Engineer: The surface this nanobody covers is a mostly helical patch on a bacterial NIF system FeS cluster assembly NifU C-terminal domain-containing protein.

The target sequence is MEDLRARVQEALDKVRPGLQADGGDAELVEVADGIAKIRMTGACGGCPMSTMTLKMGIERTIRATVPEITEVVAV

The starting nanobody is QWQLVESGGGLVQAGGSLRLSCTASGFTDDILVMGWYRQTAGNEREWVALINDYGDTEYADSVKGRFTISRDNAKNTVYLQMNSLKPEDTAVYYCTAGTFSETGRPGEYWGQGTPVTVSS

Structure prediction before any mutation:
Amino acid sequence: MEDLRARVQEALDKVRPGLQADGGDAELVEVADGIAKIRMTGACGGCPMSTMTLKMGIERTIRATVPEITEVVAV
Amino acid sequence: QWQLVESGGGLVQAGGSLRLSCTASGFTDDILVMGWYRQTAGNEREWVALINDYGDTEYADSVKGRFTISRDNAKNTVYLQMNSLKPEDTAVYYCTAGTFSETGRPGEYWGQGTPVTVSS
């Protein structure tokens, strides 16, 4: 079985190509104690999604396949 | 064609309550996040309260304990109960919907805006 970090990375990679096409990205920083810490980067000057809305969408995407994650935080 | 239909704003005295609602229709992608941002003249639009389809919620610190967001996924409708309103809550409140396409492309959609005025 893949470890927890690898499973979170796989879930995050489902949305990263779309973010990268818009000039942004979301990188996995840390997975500990049921919390996934991500770093959202890139230009959001024409960004189609506000930072908090994006964070919650990423959180939901991760939790859909990695239920061990109870919280996603942005750094 | 997508729509976000907002209702519930108006004029209220400080200490009063209002309930906003927003119904989404015509979206081709799943709506994962809904909620409200608000904007005052001369300032950027700021998030107020957001909820995803798993029921996770986030509130801006300035509204915690006074505002409650809820979501009826079957109706694609989100509600914001605003209690103990203060004059500083005066703003135009914009319903928002956040989507991801099947290829992971993000989408963000805005309602027309609902004015809320809280008089002292």
């Amino acid at each position: 079985m893949e470890d927890l970090r690898a499973r979170v990375q796989e879930a995050l990679d489902k949305v990263r190509p779309g973010l990268q096409a818009d000039g942004g990205d979301a990188e996995l920083v840390e997975v500990a104690d049921g919390i996934a810490k991500i770093r959202m980067t890139g230009a959001c000057g024409g960004c189609p999604m506000s930072t908090m809305t994006l964070k919650m969408g990423i959180e939901r995407t991760i939790r859909a396949t990695v239920p061990e994650i109870t919280e996603v935080v942005a750094v | 064609q997508w729509q976000l239909v907002e209702s519930g704003g108006g004029l209220v005295q400080a200490g009063g309550s209002l309930r906003l609602s927003c119904t989404a229709s015509g979206f081709t992608d799943d709506i994962l996040v809904m909620g409200w941002y608000r904007q005052t003249a001369g300032n950027e639009r700021e998030w107020v309260a957001l909820i995803n389809d798993y029921g996770d919620t986030e509130y801006a610190d300035s509204v915690k304990g006074r505002f409650t967001i809820s979501r009826d996924n079957a109706k694609n409708t989100v509600y914001l109960q605003m209690n103990s309103l203060k004059p500083e809550d005066t703003a135009v409140y914009y319903c928002t919907a956040g989507t991801f396409s099947e290829t992971g492309r993000p989408g963000e959609y805005w309602g027309q805006g609902t004015p809320v005025t809280v008089s002292s």

Analyst: Every structure here, and every gain, loss or tie in binding, is a computed estimate rather than a measurement. Numbering runs sequentially along each chain, with no antibody scheme. Each candidate mutates the best binder so far, the incumbent, and is compared with it.

Engineer: Does D53E/T96N weaken binding?

Analyst: No, predicted binding looks unaffected, so the starting design stays. In CDR2, Glu53 keeps aspartate's salt bridge to target Arg60 and also reaches Met56. In CDR3, Thr96 only grazes target Thr53, whereas Asn96 rests against Met49. The pose shifts and binder Tyr37 loses its contacts, so gains and losses may cancel.

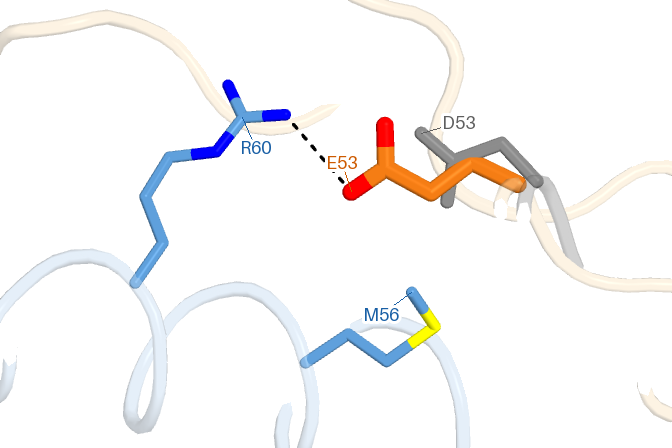
D53E with the old binder laid onto the new pose: old side chain gray, new one orange, target Met56 and Arg60 blue. Only one of the repeated predictions is pictured each time, with dashes for its possible hydrogen bonds; the description keeps to bonds found in a majority of the models.

Engineer: I need a binder at least as good as the incumbent. Does F100H clear that bar?

Analyst: No, it is predicted to fall far short. Phe100 in CDR3 lies against target Val15, Leu54, Gly57 and Ile58. With histidine the binder cannot be placed reliably, but a smaller, polar ring plausibly suits that greasy patch poorly.

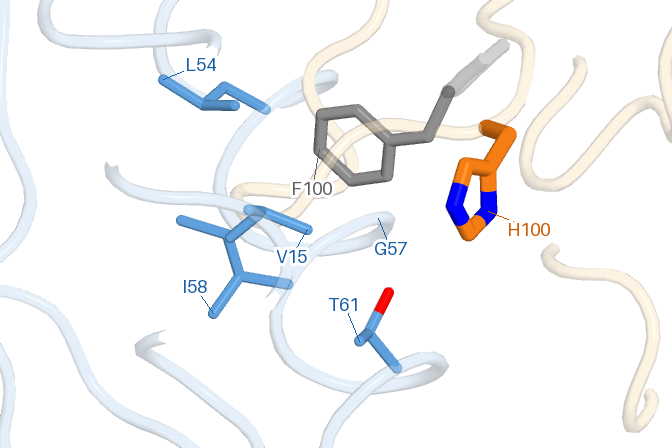
F100H laid onto the earlier design's pose, with target Val15, Leu54, Gly57, Ile58 and Thr61.

Engineer: How should N52Y/G98A rank against the incumbent?

Analyst: Below it in predicted binding. The pose shifts, and CDR2 position 52 trades target Arg60 for Met52 and Met56. In CDR3, Ala98 presses on target Met49 and Thr53, which glycine only brushes. These contacts don't show which mutation causes the decline.

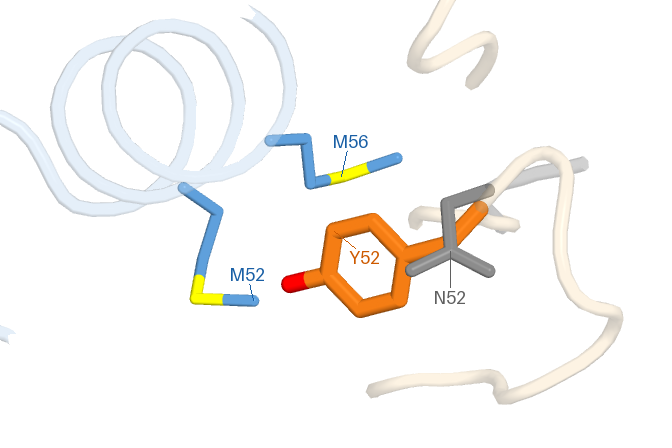
N52Y with target Met52 and Met56, the old binder laid onto the new pose.

Engineer: Characterise the binding outcome of L50W/G98T.

Analyst: Predicted binding improves, making this the incumbent. In a shifted pose, CDR2's Trp50 covers target Pro48, Met49 and Met52, where leucine meets Met52 and Met56. Thr98 turns glycine's faint contact with target Met49 and Thr53 into packing, and hydrogen-bonds to Thr53. A broad ring suits proline and methionine, and a hydroxyl suits threonine, so either mutation or both may help.

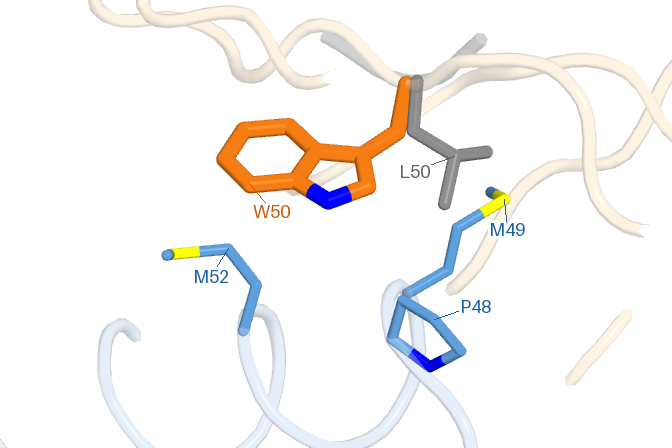
L50W with target Pro48, Met49 and Met52, the old binder laid onto the new pose.

Engineer: Would E102D/E108H likely compromise the binder's hold?

Analyst: Unlikely; the modelled hold stays about the same, and neither mutation is kept. Both CDR3 positions are peripheral. Glu102 skims target Lys14 and Val15, and Asp102 skims only Val15. His108 hydrogen-bonds to target Ser50, which glutamate hardly reaches, without evident net benefit.

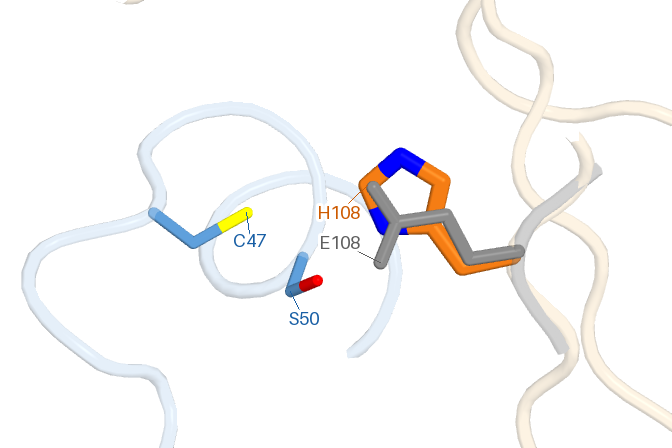
E108H beside target Cys47 and Ser50.

Engineer: Does P106L weaken binding?

Analyst: No, it is predicted to strengthen it, and it is carried forward. Pro106 in CDR3 sits against target Asp22 and Leu54. Leucine spans target Ser50, Thr53 and Leu54, and its backbone hydrogen-bonds to Asp22, presumably through the amide hydrogen that proline lacks. Binder Arg105 also settles onto target Gly18, Ala21 and Asp22, so side chain and backbone may both contribute.

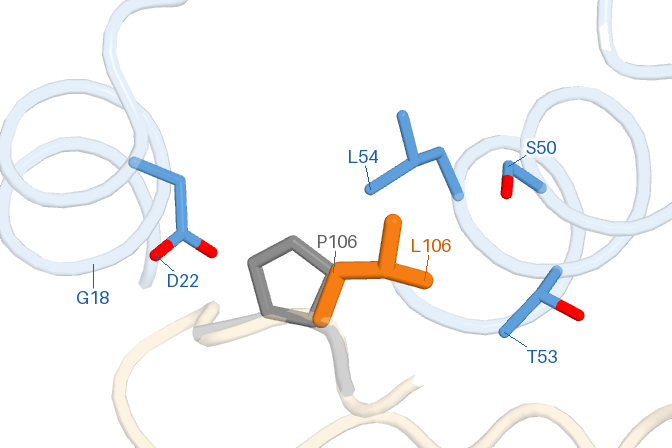
P106L among target Gly18, Asp22, Ser50, Thr53 and Leu54.

Engineer: Is E108H alone at least as good as this incumbent?

Analyst: Yes, it matches it in predicted binding, without replacing it. Binder Glu108 now hydrogen-bonds to target Ser50, while histidine merely brushes Cys47, Met49 and Ser50. That bond appears dispensable.

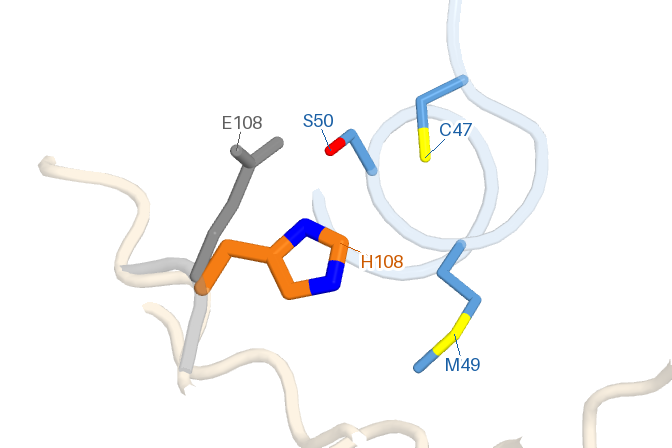
E108H beside target Cys47, Met49 and Ser50.

Engineer: Where does V33I rank against the incumbent?

Analyst: Below it, by prediction. In CDR1, both valine and isoleucine contact target Met49, Met52 and Thr53, and binder Phe100 even gains target Leu19. The contacts don't explain the loss, though the extra carbon may crowd a snug site.

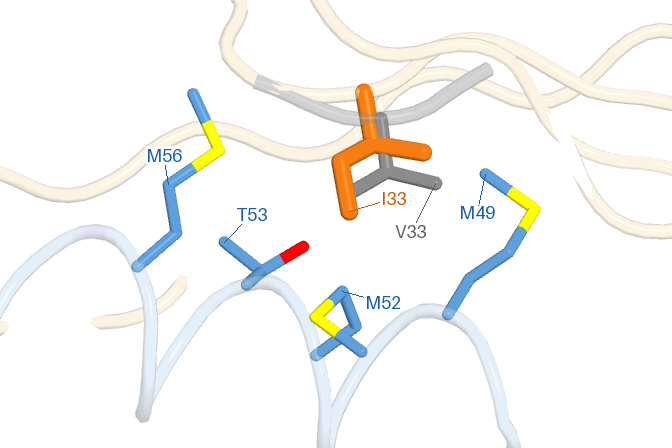
V33I with target Met49, Met52, Thr53 and Met56.

Engineer: What is the binding outcome of L106V/E108D?

Analyst: Computed binding is impaired. Val106 keeps the backbone bond to target Asp22 and the contact with Leu54, but loses Ser50 and Thr53. Asp108 preserves the hydrogen bond to target Ser50. Valine's shorter reach is a plausible cause, although this candidate doesn't isolate it.

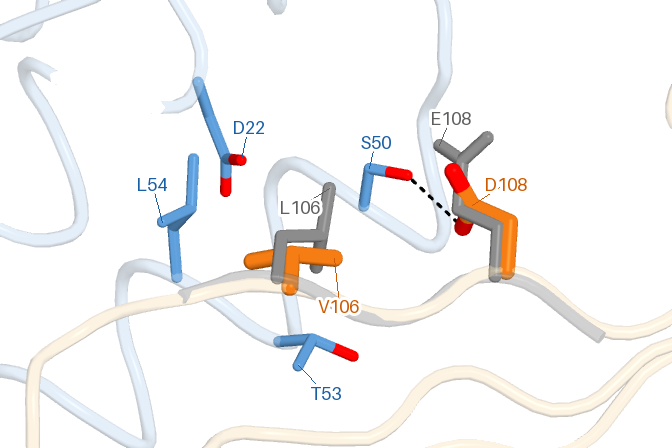
L106V/E108D with target Asp22, Ser50, Thr53 and Leu54.

Engineer: Would E108R compromise the hold?

Analyst: Unlikely; the expected hold is much the same, and the incumbent stays. Arginine gives up the hydrogen bond to target Ser50 and only skirts Cys44, Cys47 and Ser50. Even reversing the charge seems to matter little here.

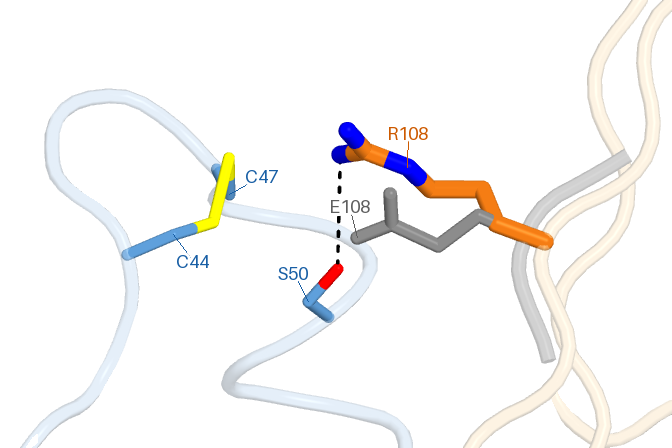
E108R near target Cys44, Cys47 and Ser50.

Engineer: Does F100Y/G104S weaken binding?

Analyst: Yes, the predicted loss is large. Tyr100 retains target Leu54 and Gly57 but loses Val15. Further along CDR3, Gly104 makes a backbone-to-backbone hydrogen bond with target Leu19, whereas serine finds no lasting contact. The tyrosine hydroxyl may be unwelcome in a nonpolar site, or the loop may need glycine's flexibility.

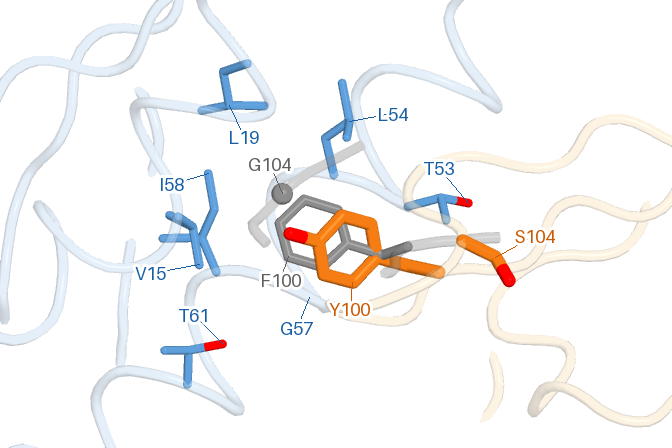
F100Y/G104S with target residues including Val15, Leu19, Leu54 and Gly57.

Engineer: Does V33I/T103S meet the incumbent's standard?

Analyst: No, its predicted binding falls short. Ile33 adds target Met56 to valine's contacts, while binder Trp50 loses target Pro48. Ser103 in CDR3 keeps threonine's backbone bond to target Gly18. Since V33I also loses on its own, it is the likelier cause.

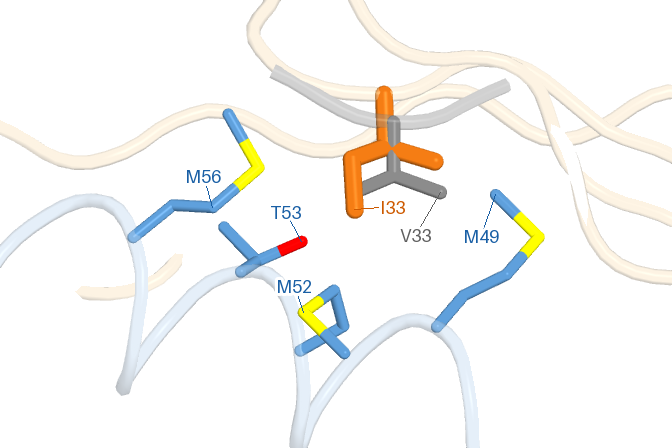
V33I against target Met49, Met52, Thr53 and Met56.

Engineer: How does T98Y/L106N rank?

Analyst: Far below the incumbent in modelled binding. Tyr98 touches target Met49, Ser50 and Thr53 but lacks threonine's hydrogen bond to Thr53. Asn106 retains target Asp22 and Leu54, but exchanges packing against Ser50 and Thr53 for a hydrogen bond to Ser50. Added bulk at 98 and lost nonpolar surface at 106 could both cost.

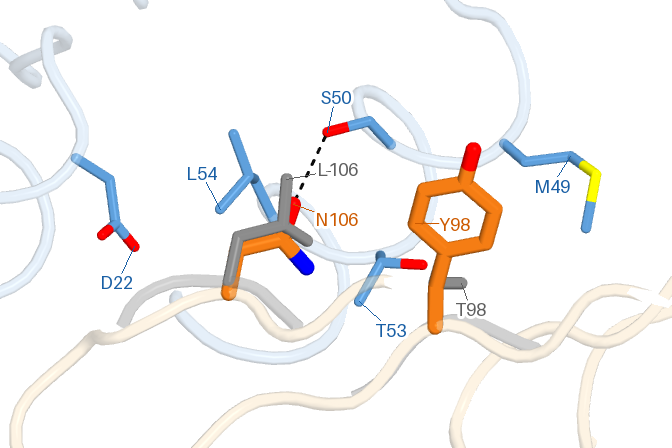
T98Y/L106N with target Asp22, Met49, Ser50, Thr53 and Leu54.

Engineer: Characterise the outcome of M34F/E108N.

Analyst: Binding is predicted to suffer. CDR1 position 34 scarcely meets target Met49 with either side chain, and Asn108 drops the bond to target Ser50. Binder Tyr37 loses target Met49, and binder Tyr54 loses its hydrogen bond to target Arg60. Given the tolerance at 108, phenylalanine may be disturbing the nanobody's core, where this position usually points.

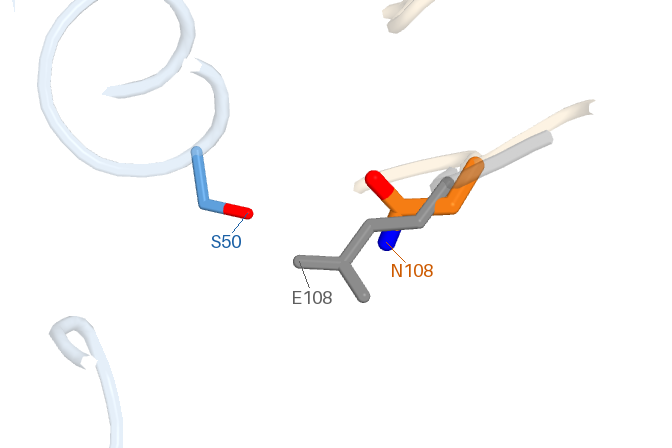
E108N beside target Ser50.

Engineer: Is G35E likely to loosen the hold?

Analyst: Yes, severely, according to the prediction. Gly35 in CDR1 just grazes target Met49, and glutamate finds no stable partner. The pose shifts, and binder Val33 loses target Met49, Met52 and Thr53. There is probably no room for a long, charged side chain.

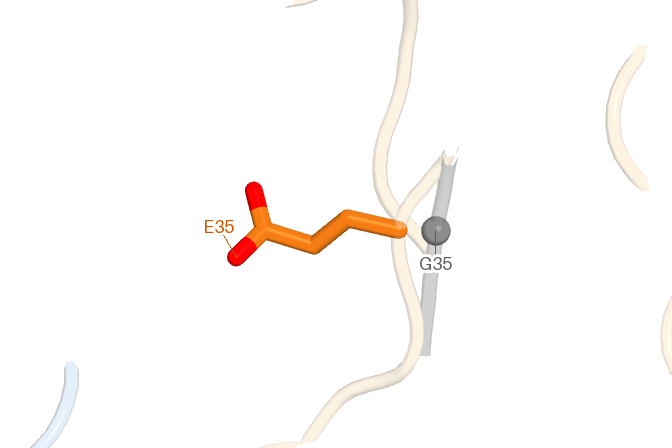
G35E, the old binder laid onto the new pose, with no target residue close enough to draw.

Engineer: Does A97N/R105G weaken binding?

Analyst: Yes, it is expected to. CDR3 position 97 remains at the fringe of target Met49. Arg105 lies along target Gly18, Ala21 and Asp22 and forms a salt bridge with Asp22, while glycine leaves only faint contact. That loss is a reasonable explanation, though Asn97 could contribute.

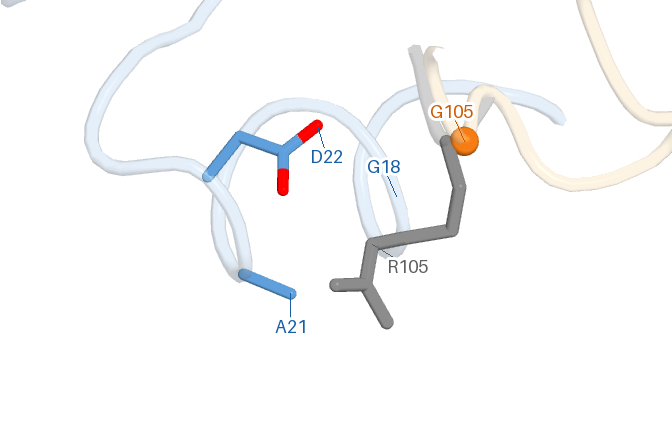
R105G with target Gly18, Ala21 and Asp22.

Engineer: Does E108K clear the incumbent's bar?

Analyst: Yes, it is a predicted tie, so Glu108 stays. Lysine only brushes target Ser50, again suggesting that glutamate's hydrogen bond there adds little.

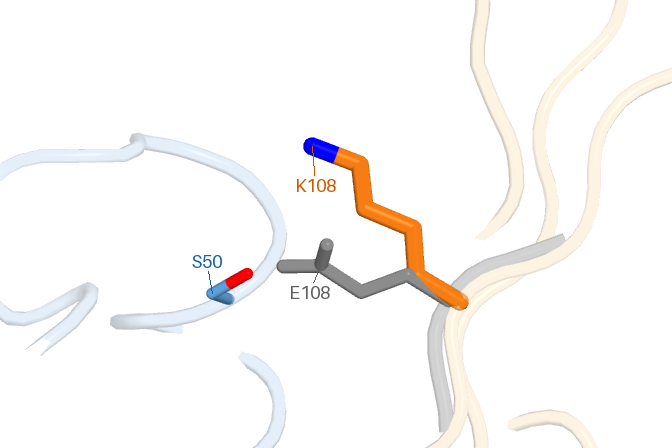
E108K beside target Ser50.

Engineer: How should D53S be ranked?

Analyst: Level with the incumbent in computed binding, and it isn't kept. Serine loses the salt bridge to target Arg60, and binder Tyr54 loses its hydrogen bond there. Binder Asp30 picks up a salt bridge to that arginine, which may compensate.

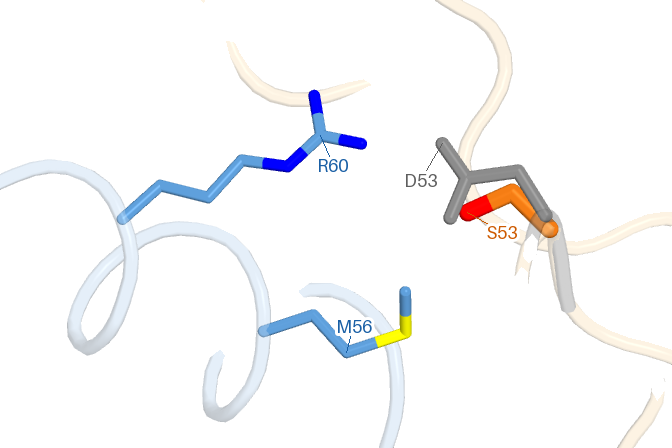
D53S near target Met56 and Arg60.

Engineer: What is the outcome of N52M/T99Y?

Analyst: Predicted binding is greatly impaired. Methionine at binder position 52 contacts target Met56, as asparagine does. In CDR3, Thr99 grazes target Thr53, while tyrosine has no consistent partner. Binder Val33, Trp47 and Tyr54 lose target Met52, Pro48 and Met56 respectively, although binder Phe100 gains contacts. The damage may be indirect, and neither mutation can be singled out.

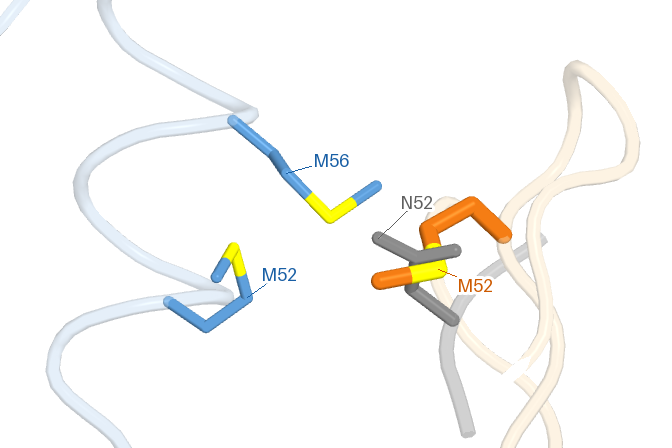
N52M with target Met52 and Met56.

Engineer: Which design is best overall?

Analyst: The one carrying L50W/G98T/P106L, which is predicted to bind far better than the start, with a confidently modelled interface.

Its sequence is QWQLVESGGGLVQAGGSLRLSCTASGFTDDILVMGWYRQTAGNEREWVAWINDYGDTEYADSVKGRFTISRDNAKNTVYLQMNSLKPEDTAVYYCTATTFSETGRLGEYWGQGTPVTVSS

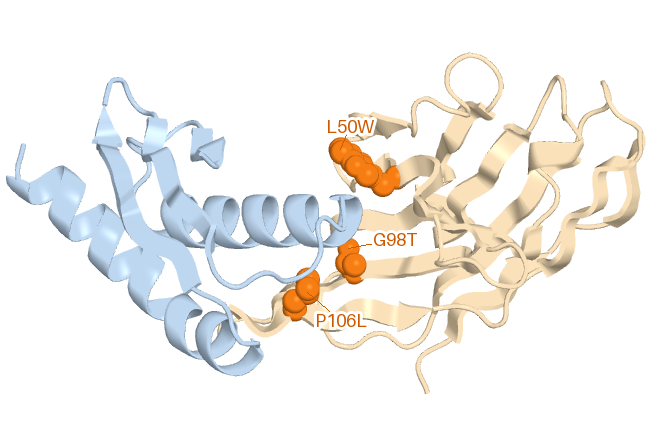
The final complex, target pale blue and binder pale orange, with the side chains changed by L50W/G98T/P106L as orange spheres.

Engineer: What does this target want from a binder?

Analyst: The predictions favor close nonpolar packing on its helices. Binder Trp47, Trp50 and Val33 together cover target Pro48, Met49 and Met52, while binder Thr98 offers target Thr53 a compact hydrogen-bonding partner. Trp50 and Thr98 are supported only as a pair. Binder Phe100 supplies a nonpolar ring for target Val15, Leu54 and Gly57, and binder Leu106 combines hydrophobic reach with a backbone bond to target Asp22. Between them, binder Thr103 and Gly104 bond to the target's backbone, and binder Arg105 provides a positive partner for that same aspartate.

The predictions disfavor histidine at binder position 100, extra bulk at 33 and glutamate at 35. Paired mutations also caution against tyrosine at 98, 99 or 100, a shorter or polar residue at 106, and replacing Gly104 or Arg105. Positions 53 and 108 tolerate several substitutions without gain, so changing charge there looks less useful than preserving the fit at the center.